# Varying a nanobody against a nucleotidyl transferase domain protein

Our target was a polymerase nucleotidyl transferase domain-containing protein from Methylobacteriaceae: MTTPASVAELVPATAEYPALKTLLEWIEAVYVLEDVLLFGSRAKGSADPDNDWDILVVLPDNADERLLDPLLGYETQRGSGVYADVLCSLKSEFLSDLTVANSRTRDIAGHAVCVFSR

Our starting binder was this 124-residue nanobody: QVQLQESGGGLVQPGGSLRLSCAASGFDINPAVMSWVRQAPGEGREWVSGIRVQSGYTDYADSVKGRFTIARDNVKNTLYLLMDSLKSDDTAVYYCAKLRSGGRLDDLSDIISWGQGTQVTVSS

Backbone model:
């Protein structure tokens, strides 16, 4: 596989998750981003209705280091109507980690769906 | 399999200099995020420096800022730590580390692979 133009090319797109509408709008307002992925139990279809939403924000490689602070992700999801764990990855780092056996990134890519793409 | 092999440690007098090397295999360092971490005898691990290799963004612990420089050679797939003005407090085993994608440079919990370490001893 050649190097994809975006991480979204590696995962299925999905119709939408109405519960995430506000969160995705807030993520788009806060982050300079390329893609947003949903992973974990909600993406696998195994979630309880009360389970957290696992969100990965894929950032361009020149993203401000401050965007990687987990507190920013927490503050962005707070009050959005869901409880979400918001993680970040830089695009090139994400793609590199796909080549690493048993990496969390490879596990995520194996089941994640794209919920927003620029 | 990710492998990291450090070298270049040794015995040096205070005020001296060393260059540590970390040869990486199993991944390309160019799109990676990497760090150096040290552990003095009887102490916990202390983050020293990190780099997002592709962007060139670097950061340093306050204890080494101005004395140490993190650098890389993407052709050789090798990370470096250039250490100047060494002090006895710098005596430690130095580890090269690879972080997860999006890992914060100074957060040891984001490290997913470690080298075996190289000993640096600064004699008083």
């Amino acid at each position: 596989m050649t190097t994809p133009a975006s991480v979204a090319e590696l995962v299925p797109a999905t119709a939408e998750y109405p519960a995430l509408k506000t969160l995705l709008e807030w993520i788009e307002a806060v982050y300079v981003l390329e893609d947003v992925l949903l992973f974990g139990s909600r993406a696998k279809g195994s979630a309880d209705p009360d389970n957290d939403w696992d969100i990965l924000v894929v950032l361009p490689d020149n993203a401000d280091e401050r965007l990687l602070d987990p507190l920013l992700g927490y503050e962005t999801q707070r009050g959005s109507g869901v409880y979400a764990d918001v993680l970040c990855s830089l695009k090139s780092e994400f793609l590199s980690d796909l080549t690493v056996a048993n990496s969390r990134t490879r596990d995520i890519a194996g089941h994640a769906v794209c919920v927003f793409s620029r | 399999q990710v492998q990291l092999q450090e070298s270049g440690g040794g015995l040096v007098q205070p005020g001296g200099s060393l260059r540590l090397s970390c040869a990486a295999s199993g991944f390309d360092i160019n799109p990676a995020v990497m760090s150096w971490v040290r552990q003095a005898p009887g102490e916990g691990r202390e983050w020293v420096s990190g780099i997002r290799v592709q962007s060139g963004y670097t950061d340093y612990a306050d204890s080494v800022k101005g004395r140490f420089t993190i650098a890389r050679d993407n052709v050789k797939n090798t990370l470096y730590l250039l250490m100047d003005s060494l002090k006895s407090d710098d005596t430690a085993v130095y580890y090269c580390a690879k972080l997860r994608s999006g890992g914060r440079l100074d957060d040891l919990s984001d490290i997913i692979s470690w080298g075996q370490g190289t000993q640096v001893t600064v004699s008083s």

Let me first show you the site. It combined helical target residues, including E65, L68, E93 and D97, with a strand from L87 to L90 and loop residues such as D61 and D69. Picture acidic side chains interspersed with leucines and serines, met by all three of the nanobody's binding loops, CDR1, CDR2 and CDR3.

Every structure and binding effect I describe was predicted by computer, not measured in a laboratory. Numbering runs sequentially along each chain, with no antibody scheme. Each variant was built from, and compared with, the best design up to that point, which I'll call the baseline.

## 1. A32V

We begin in CDR1 with A32V, which ranked far worse. The binder's A32 had no consistent target contact, yet with valine there the nanobody could not be placed reliably. Contacts don't explain this, though the branched side chain may have crowded its own loop.

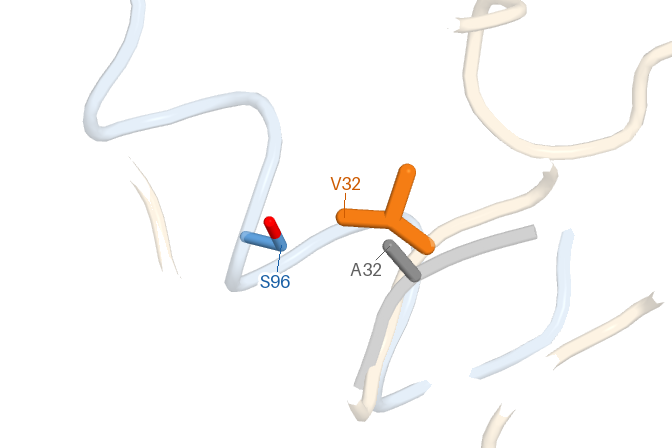
A32V near target S96, with the old side chain in gray, the new one in orange and the target in blue. Here and below, any dashes link polar atoms that lie close in one sampled model; the text goes by what most predictions agree on, which may be fewer bonds.

## 2. S101N

With S101N, in CDR3, predicted affinity fell sharply. Consider what this serine had been doing: it hydrogen-bonded to target S89 and the backbone of F94, rested against E93, and bonded to D97 through its own backbone. Asparagine left no trustworthy binding arrangement. It is polar too, but its larger amide probably did not fit that network.

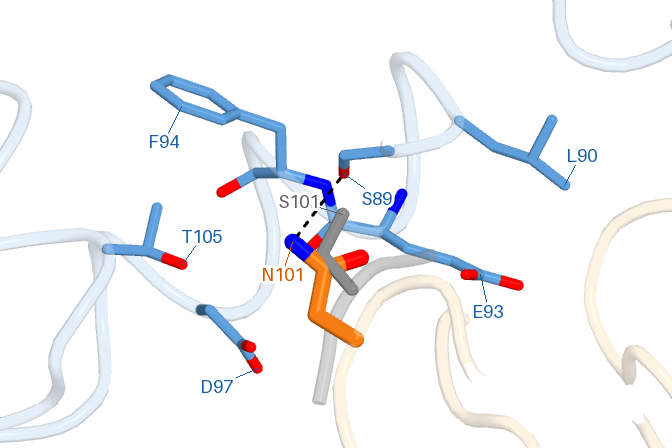
S101N among target S89, L90, E93, F94, D97 and T105.

## 3. D106L

D106L, also in CDR3, came out ahead in the prediction and became the baseline. Neither aspartate nor leucine made a lasting target contact, so I can offer only a guess: shedding a negative charge may have eased the approach to an acidic surface.

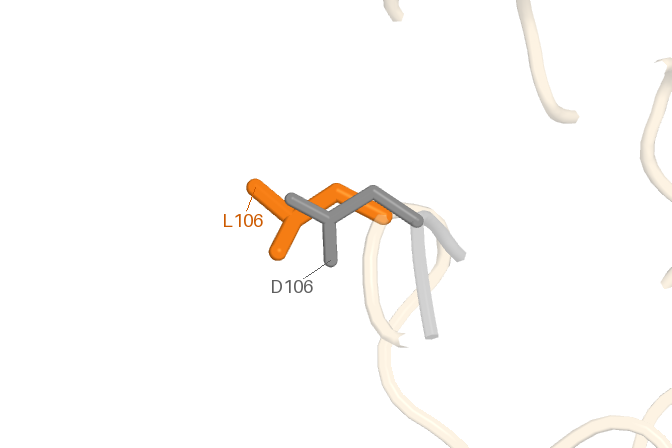
D106L, with no target residue close enough to draw.

## 4. S101N

S101N came up again, now alongside L106, and brought another large predicted loss. The serine's hydrogen bonds to target S89, F94 and D97 once more gave way to an uncertain complex. Whatever L106 contributed, it apparently made no room for asparagine.

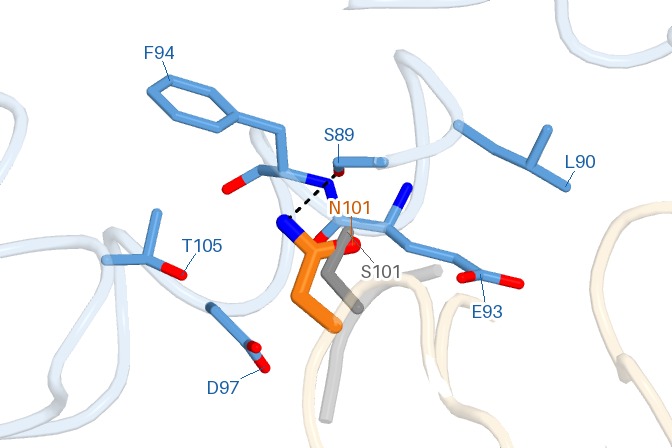
S101N again, with target S89, L90, E93, F94, D97 and T105.

## 5. K98F

K98F, in CDR3, made the nanobody much less likely to bind, by the model. The lysine had formed a salt bridge with target D97, whereas the variant had no dependable placement. A bulky, uncharged ring presumably made a poor partner for that carboxylate.

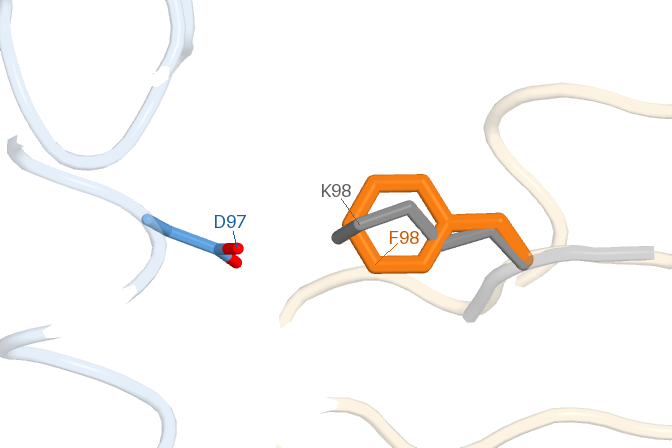
K98F beside target D97, with the variant laid onto the earlier design's pose.

## 6. S101G and R104D

Two CDR3 changes, S101G and R104D, arrived together and fell far behind in the prediction. Glycine removed the serine's hydrogen-bonding hydroxyl. R104 had lain against target L68, D69 and P70 and formed a salt bridge with D69, which aspartate would tend to repel. No convincing complex emerged, and we cannot divide the blame between the changes.

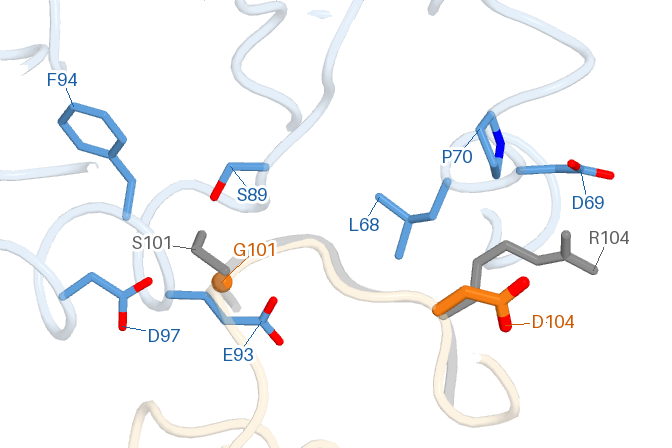
S101G and R104D with target L68, D69, P70, S89, E93, F94 and D97.

## 7. V33H

Back in CDR1, V33H ranked far worse. Valine had sat against target E93, and with histidine the model could not settle on a binding mode. I would infer that the ring was too large for a space that suited a compact side chain.

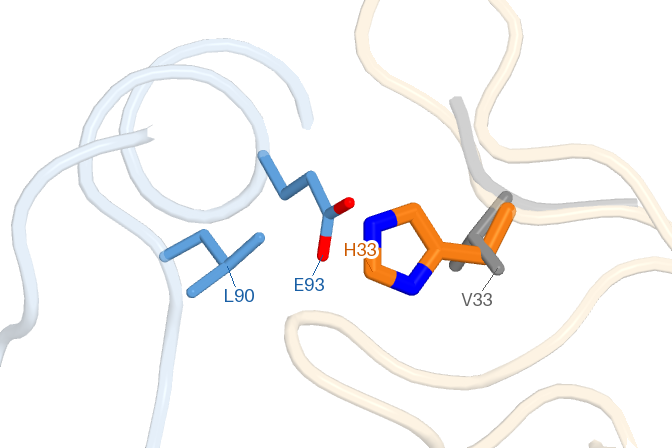
V33H near target L90 and E93, with the variant superimposed on the earlier design's pose.

## 8. P31V

Predicted affinity rose with P31V, in CDR1, and the change joined L106 in the baseline. Proline had leaned on target S96, and valine did the same. Since the contact was unchanged, the cause may have lain in the loop's backbone, which proline restricts more than valine does.

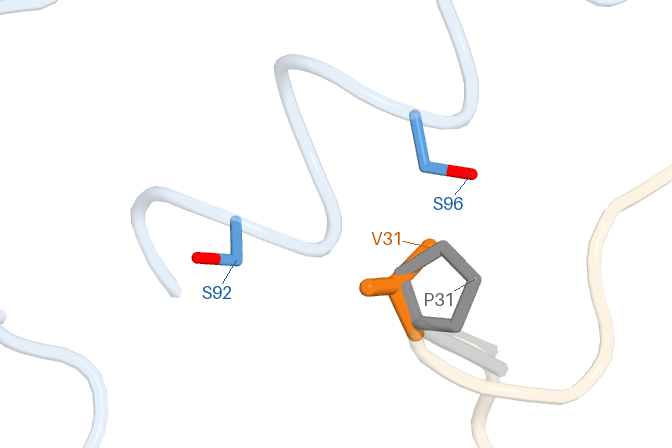
P31V beside target S92 and S96.

## 9. D28Q and G56D

D28Q in CDR1 and G56D in CDR2 together gave a predicted gain, and both were carried forward. Binder position 28 only grazed target S96 before and after, while position 56 had no regular contact either way. Elsewhere, though, the binder's V31 picked up contacts with target S92 and E93. Perhaps CDR1 settled more closely, but neither change can be credited alone.

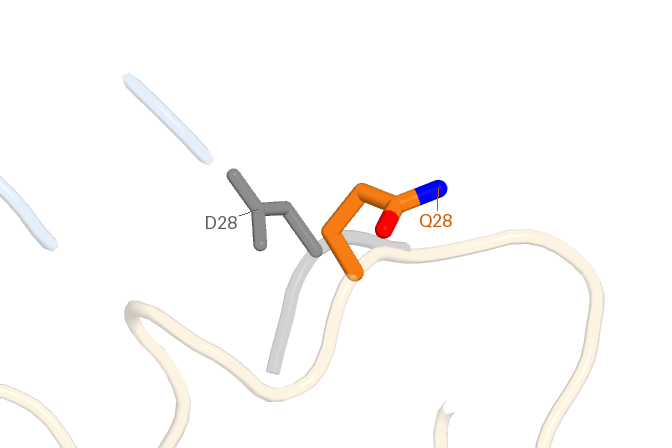
D28Q, with no target residue near enough to show.

## 10. D107P

D107P, in CDR3, produced a large predicted loss. Aspartate had just brushed target P70, and proline kept no steady contact. So faint a touch hardly explains the drop; more plausibly, proline distorted the loop. Notice that removing a negative charge was not automatically helpful.

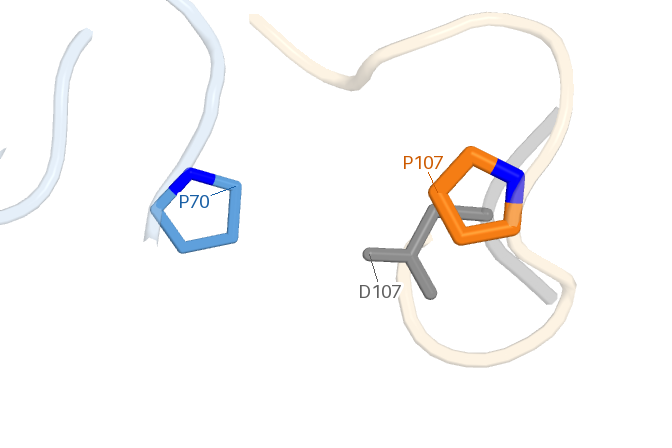
D107P near target P70.

## 11. R100L

With R100L, in CDR3, the design was far less likely to bind, by the model. Arginine had rested on target L87 and hydrogen-bonded to the backbone of C88; the leucine variant could not be positioned with confidence. Leucine offers hydrophobic surface, but its side chain is shorter and cannot hydrogen-bond, which may have cost the hold on this strand.

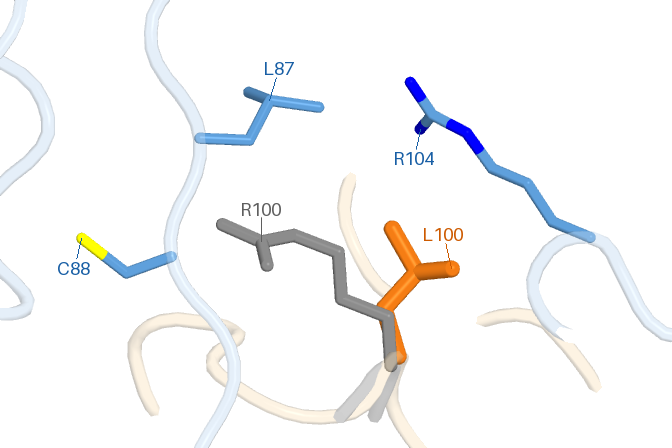
R100L with target L87, C88 and R104.

## 12. G102S

G102S, further along CDR3, sent predicted affinity steeply down. The glycine's backbone had hydrogen-bonded to target E93, and serine left the complex in doubt. Serine has the same backbone groups, so I suspect that its side chain lacked room or that the loop needed glycine's flexibility.

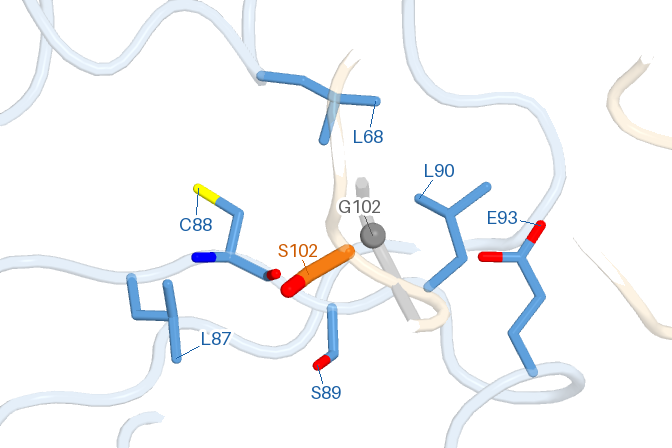
G102S laid onto the earlier design's pose, with target L68, L87, C88, S89, L90 and E93.

## 13. V31N

V31N, in CDR1, ranked better and became the baseline. Valine had touched target S92, E93 and S96, while asparagine kept only S92. Meanwhile the binder's Q54 gained a contact with target D61. An amide may have suited this polar patch, or the loops may have shifted; the contacts alone don't decide it.

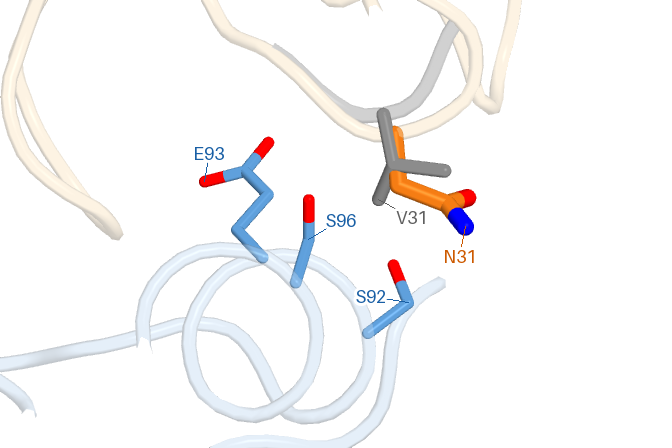
V31N beside target S92, E93 and S96.

## 14. N31T

At the same position, N31T came out far behind in the prediction. Yet threonine kept the contact with target S92 and added a hydrogen bond to S96, and the binder's Q54 also came against S92. These contacts don't account for the loss, a useful warning against judging a design by how many it makes.

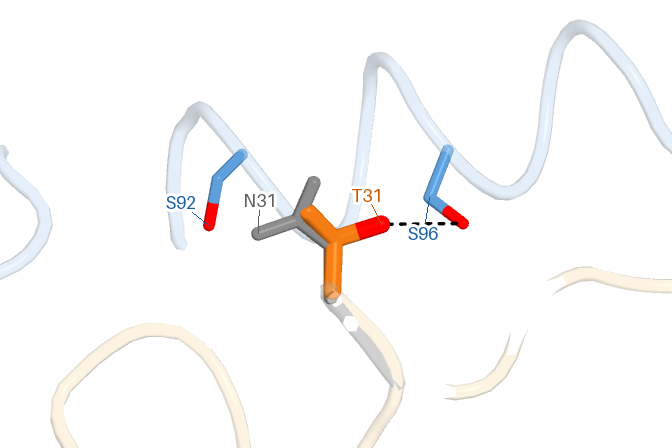
N31T beside target S92 and S96.

## 15. R52I

In CDR2, R52I brought a heavy predicted loss. Arginine had stretched along target E65, L90 and E93, forming salt bridges with both glutamates. With isoleucine, no reliable binding arrangement appeared, probably because a short, neutral side chain could not span and balance those acids.

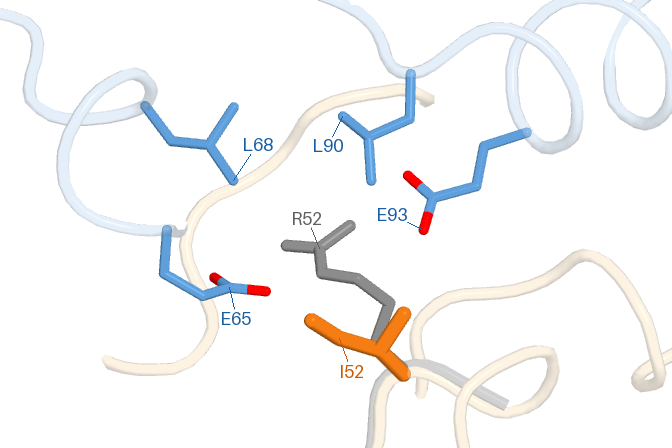
R52I overlaid on the earlier design's pose, with target E65, L68, L90 and E93.

## 16. K98H

K98H, in CDR3, ranked worse, and the baseline stood. Lysine's salt bridge with target D97 dwindled to a glancing touch. Histidine is shorter and mostly uncharged at neutral pH, so this result, like the larger loss with phenylalanine, suggested a need for both reach and positive charge.

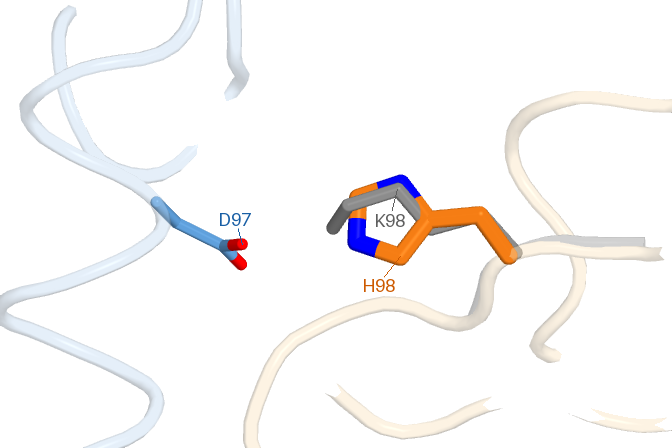
K98H beside target D97.

## The resulting design and what the predictions favored

The best design overall was variant 13: QVQLQESGGGLVQPGGSLRLSCAASGFQINNAVMSWVRQAPGEGREWVSGIRVQSDYTDYADSVKGRFTIARDNVKNTLYLLMDSLKSDDTAVYYCAKLRSGGRLLDLSDIISWGQGTQVTVSS

It differed from the start by D28Q, P31N, G56D and D106L, ranked far better, and had a confidently predicted interface.

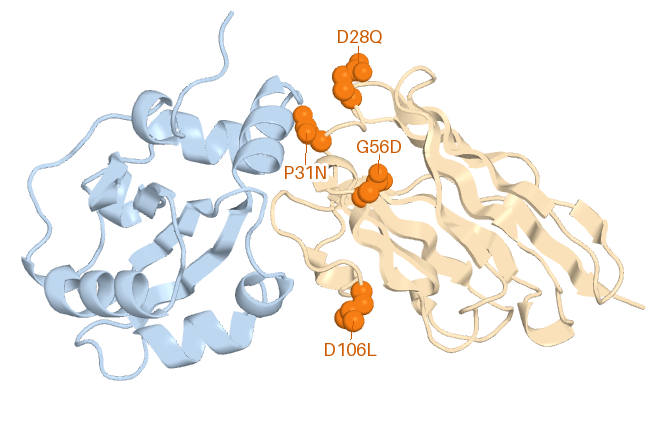
The whole final complex, with the target pale blue, the binder pale orange and side chains that differ from the start as orange spheres.

So what should you take home? The predictions favored long, positive binder side chains facing the target's acids: R52 with E65 and E93, and K98 with D97. Binder R104 paired likewise with target D69, although it was never changed alone. They also favored arginine at binder position 100, against the target's strand.

Between these, they favored small binder residues: S101 with its hydrogen bonds, G102 with its backbone bond, and compact V33 against target E93. Binder Q54 and Y57 also touched the target, but no alternatives were tried. At position 31, asparagine did best of the residues sampled.

The predicted gains came at that position and at others with little or no direct contact. By these predictions, you would explore there, while avoiding threonine at 31, proline at 107, extra bulk at 32, 33, 101 or 102, and the loss of the positive side chains that met the target.